Student: What is the starting design, and how does it sit?

The target is the replication protein A 14 kDa subunit from Odonata: MEPSFRINGSLLPRYGGQRVIVLGKVSNRDPNGMGFEMISSDNTSVSVKLGEPLQEILDGIVEVHGVGMGRNVMKCDNFLAFPPEFTHNFDMAAYNEAVILINTEKTYWRPE

The binder is a nanobody, numbered sequentially along its chain: EVQLVESGGGLVQAGGSLRLSCVASGITYSLLLMAWYRQPPGNERDWVATIIARNINYADSVKGRFTVSRDNAKNTLYLQMNSLEPEDTATYYCWDLQRSIWGQGTLVTVSS

Folding the sequences together gives this model.
Amino acid sequence: MEPSFRINGSLLPRYGGQRVIVLGKVSNRDPNGMGFEMISSDNTSVSVKLGEPLQEILDGIVEVHGVGMGRNVMKCDNFLAFPPEFTHNFDMAAYNEAVILINTEKTYWRPE
Amino acid sequence: EVQLVESGGGLVQAGGSLRLSCVASGITYSLLLMAWYRQPPGNERDWVATIIARNINYADSVKGRFTVSRDNAKNTLYLQMNSLEPEDTATYYCWDLQRSIWGQGTLVTVSS
């Protein structure tokens, strides 16, 4: 099983073809419903591509699981939308600090 | 593999206290991105608390009564629940936000 790398938008271009998790706040939705843009934890815009049109209005903080496609683009396999109370209390700056730590100190995260 | 196991649930009378534990196996340092959720009988999971690096945030309904703590040496996250009320009855889950995985839950029943 391939591990998924939890990253922010500035790291995403380095993860083409690899499984990633990127959390962000939805900023724009494609007119055809086949994608959306979000602002990741380091204020970098990420373009998310969907395999099916969105069925609901997507707003607030989402966690996108998928595969890097190069540049600031990822293909979404699955996403989790967070409820409003969680979103209101979410410290994005602290989240970004945690992401940086995870990605600079490999011993923090050892699957199996 | 990373696994999360909650424990410490049980039957308690209103006004009582319980301490829940969430033991993370397969992780050396990673309690940086964690959460507690609860699912009351017949309802959806509700957010309880989020741990992001050194920041801990609580849902308004539990603030002042519940306290989260960590023992990094034991890879254990704790939820100290005081002044319990019947509406706190739920299955409590810990959630590893970094890997987006849930524990199996531990049932807390608060009787009047």
């Amino acid at each position: 099983m391939e591990p998924s790398f939890r990253i922010n938008g500035s790291l995403l271009p380095r993860y083409g073809g690899q499984r990633v998790i990127v959390l962000g706040k939805v900023s724009n939705r494609d007119p055809n419903g086949m994608g959306f843009e979000m602002i990741s934890s380091d204020n970098t815009s990420v373009s998310v591509k969907l395999g099916e049109p969105l069925q609901e209005i997507l707003d607030g903080i989402v966690e996108v699981h998928g595969v890097g496609m190069g540049r600031n683009v990822m293909k979404c396999d699955n996403f989790l939308a967070f409820p409003p109370e969680f979103t209101h209390n979410f410290d994005m700056a602290a989240y970004n600090e945690a992401v940086i730590l995870i990605n600079t100190e490999k011993t923090y995260w050892r699957p199996e | 593999e990373v696994q999360l196991v909650e424990s410490g649930g049980g039957l308690v009378q209103a006004g009582g206290s319980l301490r829940l534990s969430c033991v993370a196996s397969g992780i050396t340092y990673s309690l940086l991105l964690m959460a507690w959720y609860r699912q009351p009988p017949g309802n959806e999971r509700d957010w309880v608390a989020t741990i992001i690096a050194r920041n801990i945030n609580y849902a308004d309904s539990v603030k002042g009564r519940f306290t989260v703590s960590r023992d990094n040496a034991k890879n254990t996250l704790y939820l100290q629940m005081n002044s319990l009320e019947p509406e706190d009855t739920a299955t409590y889950y810990c959630w590893d936000l970094q890997r987006s995985i849930w524990g199996q839950g531990t049932l807390v029943t608060v009787s009047s």

Tutor: Binder Leu33 and Ile52 rest against the target helix bearing Ala94, Tyr95 and Ala98. Framework Trp47 covers target Glu85, Phe86 and Asn89, while CDR3 reaches Arg6, Glu63 and Phe82. All structures and outcomes here are computed, not measured.

Student: What happens with lysine in place of the binder's Ser30, isoleucine in place of Leu32 and isoleucine in place of Thr50?

Tutor: Predicted binding is reduced. Originally, Ser30 grazes target Tyr108 and Trp109, Leu32 meets Tyr108, and Thr50 meets Phe86. The mutant has no reliable placement, and no single replacement can be blamed. The starting design remains our template, the best so far.

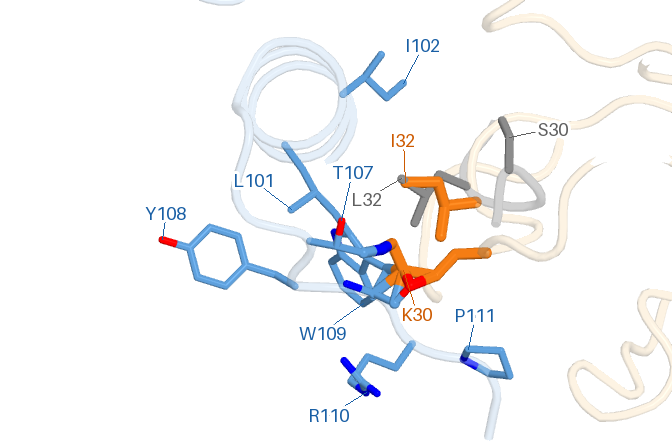
Lysine at 30 and isoleucine at 32 near target Tyr108 and Trp109, with old side chains gray, new ones orange and target residues blue. Throughout, dashed lines are the polar contacts of just the one model drawn; the description keeps to bonds found in a majority of the models.

Student: How about methionine in place of Leu33, aspartate in place of Asn57 and leucine in place of Ser100?

Tutor: This mutant also has reduced predicted binding, and its position is uncertain. In the template, Leu33 touches target Tyr95 and Ala98, Asn57 brushes Asn89, and Ser100 hydrogen-bonds to Glu63. Leucine's side chain cannot make that bond, but the three effects are inseparable here.

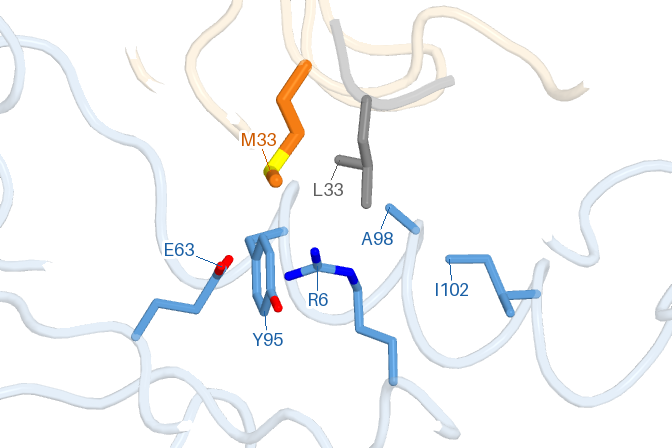
Methionine at 33 with target Tyr95, Ala98 and Ile102.

Student: And threonine in place of Ile52?

Tutor: Predicted binding is reduced, with no dependable pose. Ile52 nestles against target Phe90, Ala94 and Tyr95, a largely hydrophobic patch that probably suits a smaller, polar side chain poorly.

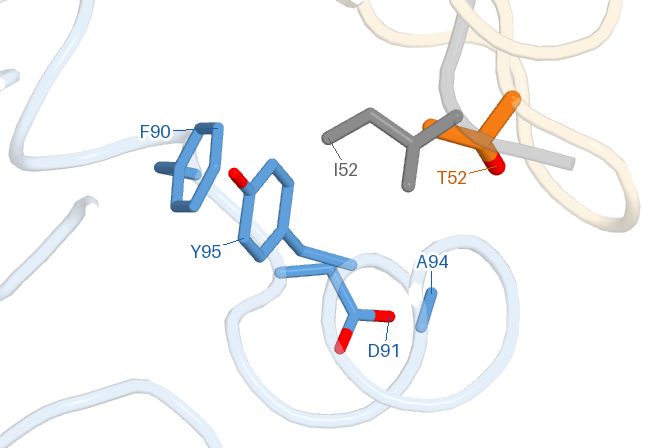
Threonine at 52, laid onto the earlier pose, with target Phe90, Ala94 and Tyr95.

Student: What does tyrosine in place of Ala59 do?

Tutor: It reduces predicted binding. Ala59 only skims target Glu85, and the mutant cannot be placed with confidence. The ring may be too bulky, though the contacts don't settle that.

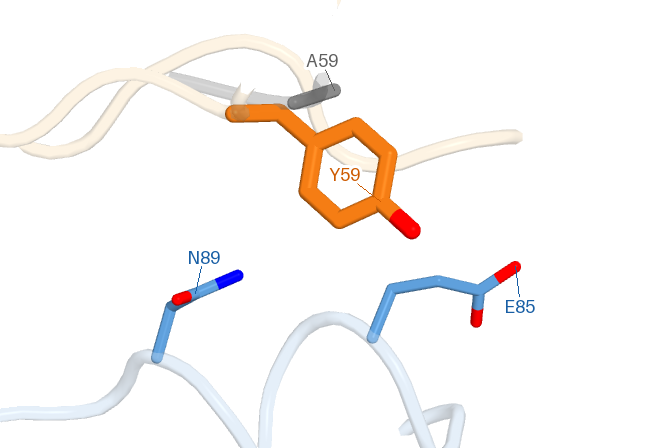
Tyrosine at 59 near target Glu85 and Asn89.

Student: And leucine in place of Ala53?

Tutor: Predicted binding is improved. Alanine makes no lasting contact, whereas leucine reaches target Glu97 and Ala98, presumably burying more of the helix surface. This mutant becomes the template.

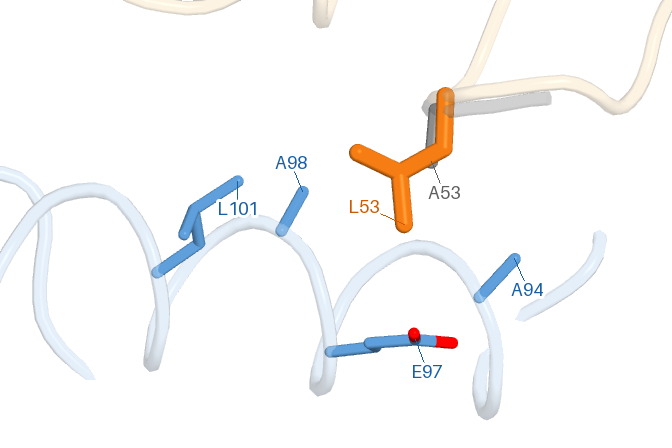
Leucine at 53 with target Glu97, Ala98 and Leu101.

Student: What about phenylalanine in place of that Leu53?

Tutor: Predicted binding is sharply reduced. Leucine's fit against target Glu97 and Ala98 gives way to an uncertain pose. Both side chains are hydrophobic, so the larger, rigid ring is the likely problem.

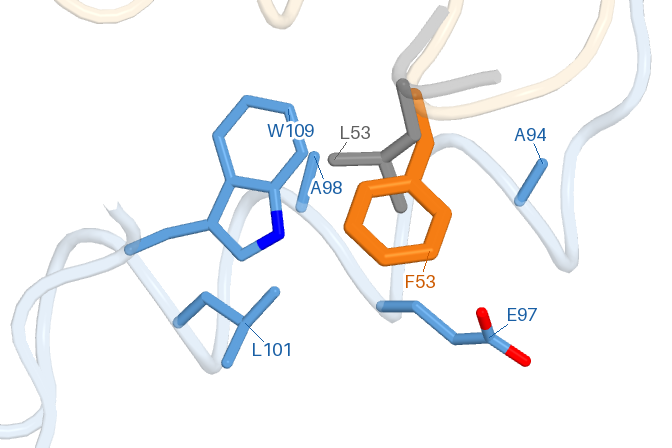
Phenylalanine at 53 with target Glu97, Ala98 and Trp109.

Student: And methionine in place of Leu33, on its own?

Tutor: That improves predicted binding. Methionine touches the same target residues, Tyr95 and Ala98, and binder Asn55 gains packing against Asp91 and Ala94. A flexible, unbranched chain may let the surfaces settle together. It joins the template, showing that a losing combination can contain a replacement that helps in another setting.

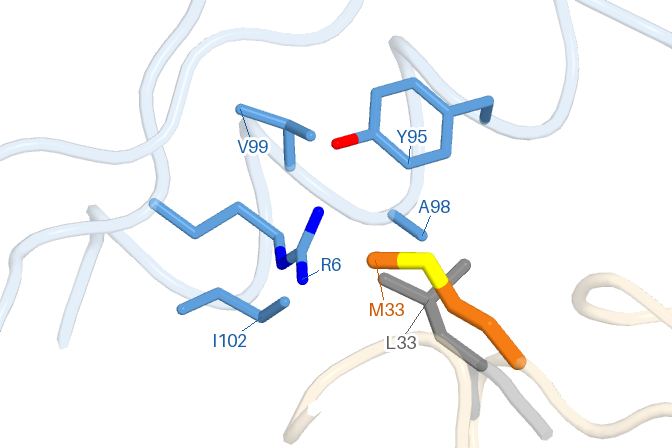
Methionine at 33 beside target Tyr95 and Ala98.

Student: How does threonine in place of Ile52 fare on this template?

Tutor: Predicted binding is greatly reduced. Isoleucine still covers target Phe90, Ala94 and Tyr95, and threonine again leaves the placement unresolved. Leu53 and Met33 apparently cannot compensate.

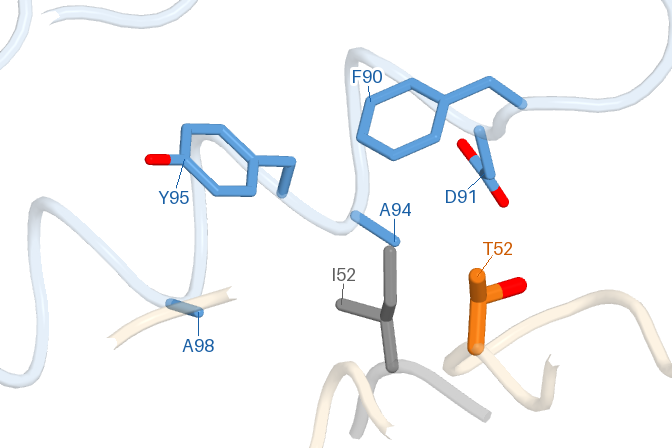
Threonine at 52 amid target Phe90, Ala94 and Tyr95.

Student: What about serine in place of Tyr29, arginine in place of Asn55 and threonine in place of Asn57?

Tutor: Together they give improved predicted binding, and all three enter the template. At 55, a hydrogen bond to target Asp91 becomes a salt bridge, and the Ala94 contact persists. Thr57 still touches target Asn89 but loses asparagine's hydrogen bond to its backbone. Neither residue at 29 makes steady contact. The charge pair is a plausible cause, but no mutant isolates it.

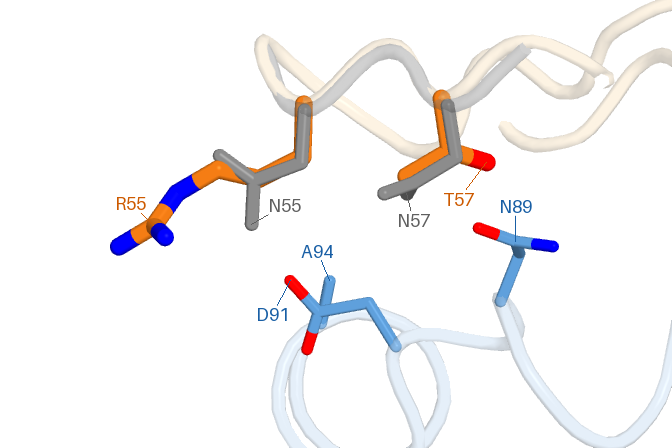
Arginine at 55 and threonine at 57 with target Asn89, Asp91 and Ala94.

Student: And aspartate in place of Ser100?

Tutor: Predicted binding is reduced. Serine's hydrogen bond to target Glu63 disappears, aspartate only brushes Leu80, and binder Leu97 loses contact with Phe90. Exchanging a hydrogen-bond donor for a negative charge near a glutamate is probably unfavorable.

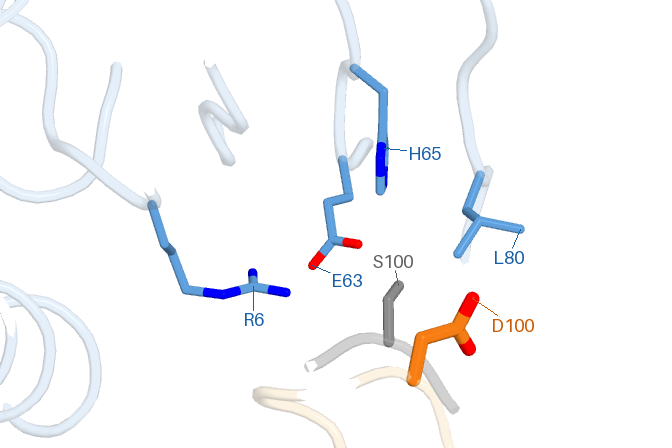
Aspartate at 100 near target Glu63 and Leu80.

Student: What comes of tyrosine in place of Met33, aspartate in place of Leu53 and tyrosine in place of Gln98?

Tutor: Predicted binding is heavily reduced, and the binder sits differently. Residue 33 leaves target Tyr95 and Ala98 to hydrogen-bond with Arg6 and Glu63. Residue 53 trades Glu97, Ala98, Leu101 and Trp109 for Pro83. Residue 98 leaves Arg6 and Ile102 for Phe82, Phe86, Asn89 and Phe90. The new contacts apparently don't repay those lost, though the three replacements cannot be judged separately.

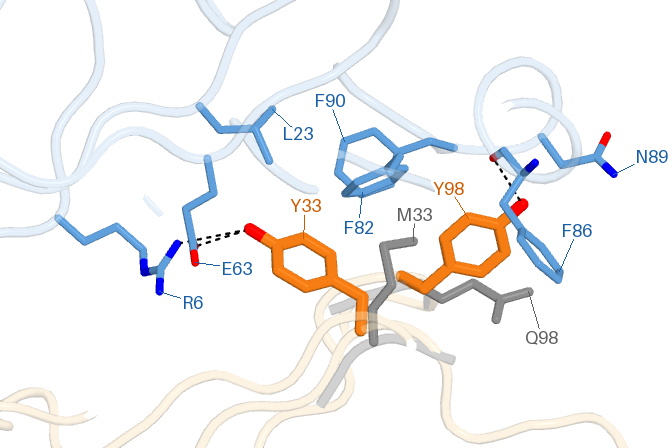
Tyrosines at 33 and 98 with target Arg6, Glu63 and Phe86, the old binder laid onto the new pose.

Student: And glycine in place of Ser30?

Tutor: Predicted binding is essentially unchanged. Serine's hydrogen bond to the backbone of target Trp109 is lost with no steady substitute, so it seems to contribute little. The template keeps serine.

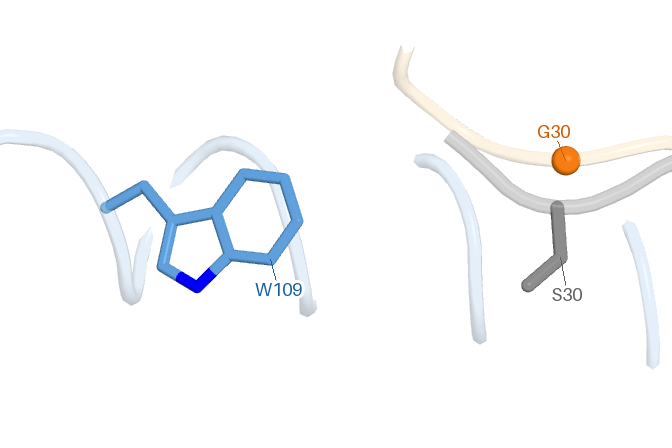
Glycine at 30 beside target Trp109.

Student: What about leucine in place of Ile52?

Tutor: It leaves predicted binding reduced. Leucine retains target Phe90, Ala94 and Tyr95 and adds Asp91. Despite some gains elsewhere, binder Leu53 loses Leu101 and Trp109, and binder Leu97 loses Phe90. Isoleucine's shape, as well as its hydrophobicity, seems to help seat the rest of the interface.

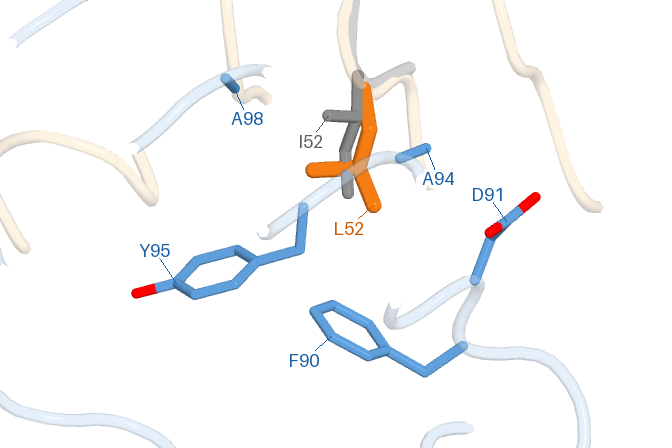
Leucine at 52 with target Phe90, Asp91, Ala94 and Tyr95.

Student: And going back to alanine in place of Leu53?

Tutor: Predicted binding is reduced by a wide margin. Leucine spans target Glu97, Ala98, Leu101 and Trp109, while alanine holds none of them. Binder Leu32 picks up Ala98 and Met33 picks up Val99, evidently not enough.

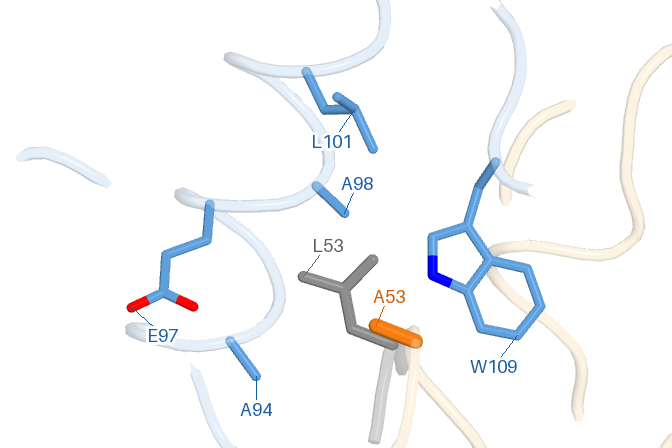
Alanine at 53 with target Glu97, Ala98, Leu101 and Trp109.

Student: How about threonine in place of Leu53?

Tutor: Again predicted binding is reduced, though less severely. Of leucine's four target partners, threonine keeps only Ala98, which binder Leu32 now also touches. Alanine and threonine seem too short, and phenylalanine too bulky.

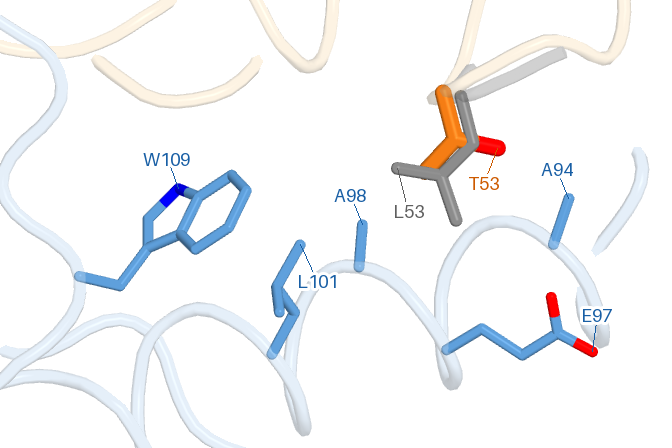
Threonine at 53 with target Ala98, Leu101 and Trp109.

Student: And methionine in place of Leu32?

Tutor: Predicted binding stays about the same. Leucine contacts target Ile102 and Trp109, whereas methionine contacts Leu101, Thr107 and Trp109. One hydrophobic fit appears as good as the other, and leucine stays.

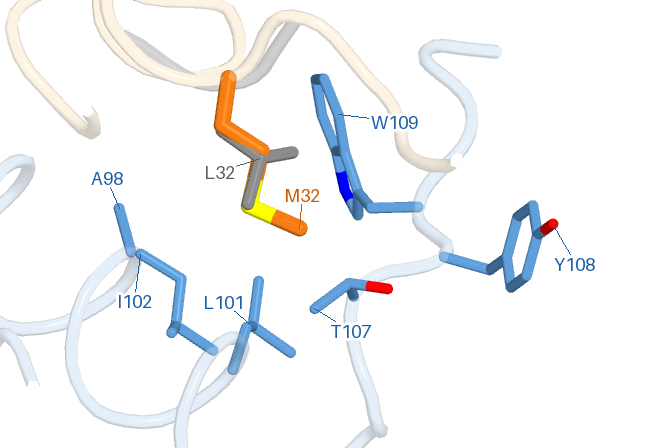
Methionine at 32 with target Leu101, Ile102, Thr107 and Trp109.

Student: What does serine in place of Tyr58 do?

Tutor: It leaves predicted binding practically unchanged. Either residue only grazes target Asn89, so the ring probably adds little. The template keeps tyrosine.

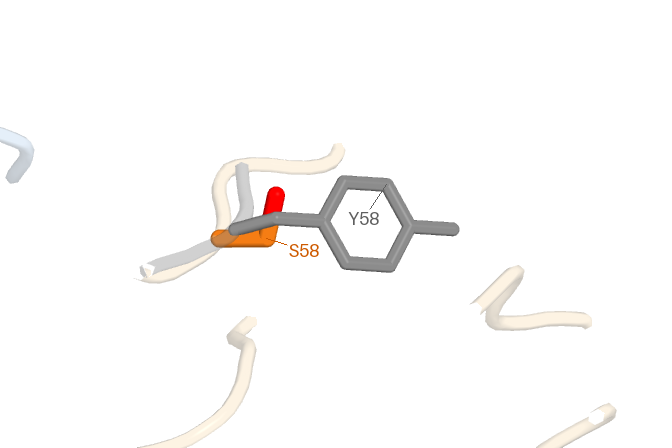
Serine at 58, with no target residue close enough to be drawn.

Student: Which design is best overall?

Tutor: The template with Ser29, Met33, Leu53, Arg55 and Thr57. Its modelled interface is confident, and its predicted binding is greatly improved over the start.

Its sequence is: EVQLVESGGGLVQAGGSLRLSCVASGITSSLLMMAWYRQPPGNERDWVATIILRRITYADSVKGRFTVSRDNAKNTLYLQMNSLEPEDTATYYCWDLQRSIWGQGTLVTVSS

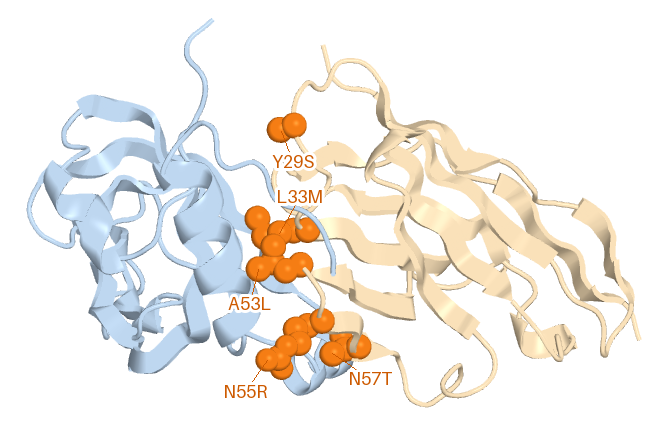
The final complex, with the target pale blue, the binder pale orange and side chains that differ from the start as orange spheres.

Student: So what does this target want from a binder?

Tutor: The predictions favor well-fitted hydrophobic side chains along the target helix: isoleucine at binder position 52 against Phe90, Ala94 and Tyr95, leucine at 53 reaching Ala98, Leu101 and Trp109, and methionine at 33 over Tyr95 and Ala98. Around that core, they favor serine at 100 for target Glu63 and, less certainly, arginine at 55 opposite Asp91. Binder Trp47 and Leu97 also make broad contacts, but neither is varied here.

Positions 30, 32 and 58 each tolerate the single replacement tried. The predictions argue against threonine or leucine at 52, a short side chain or phenylalanine at 53, aspartate at 100 and, on the starting design, tyrosine at 59.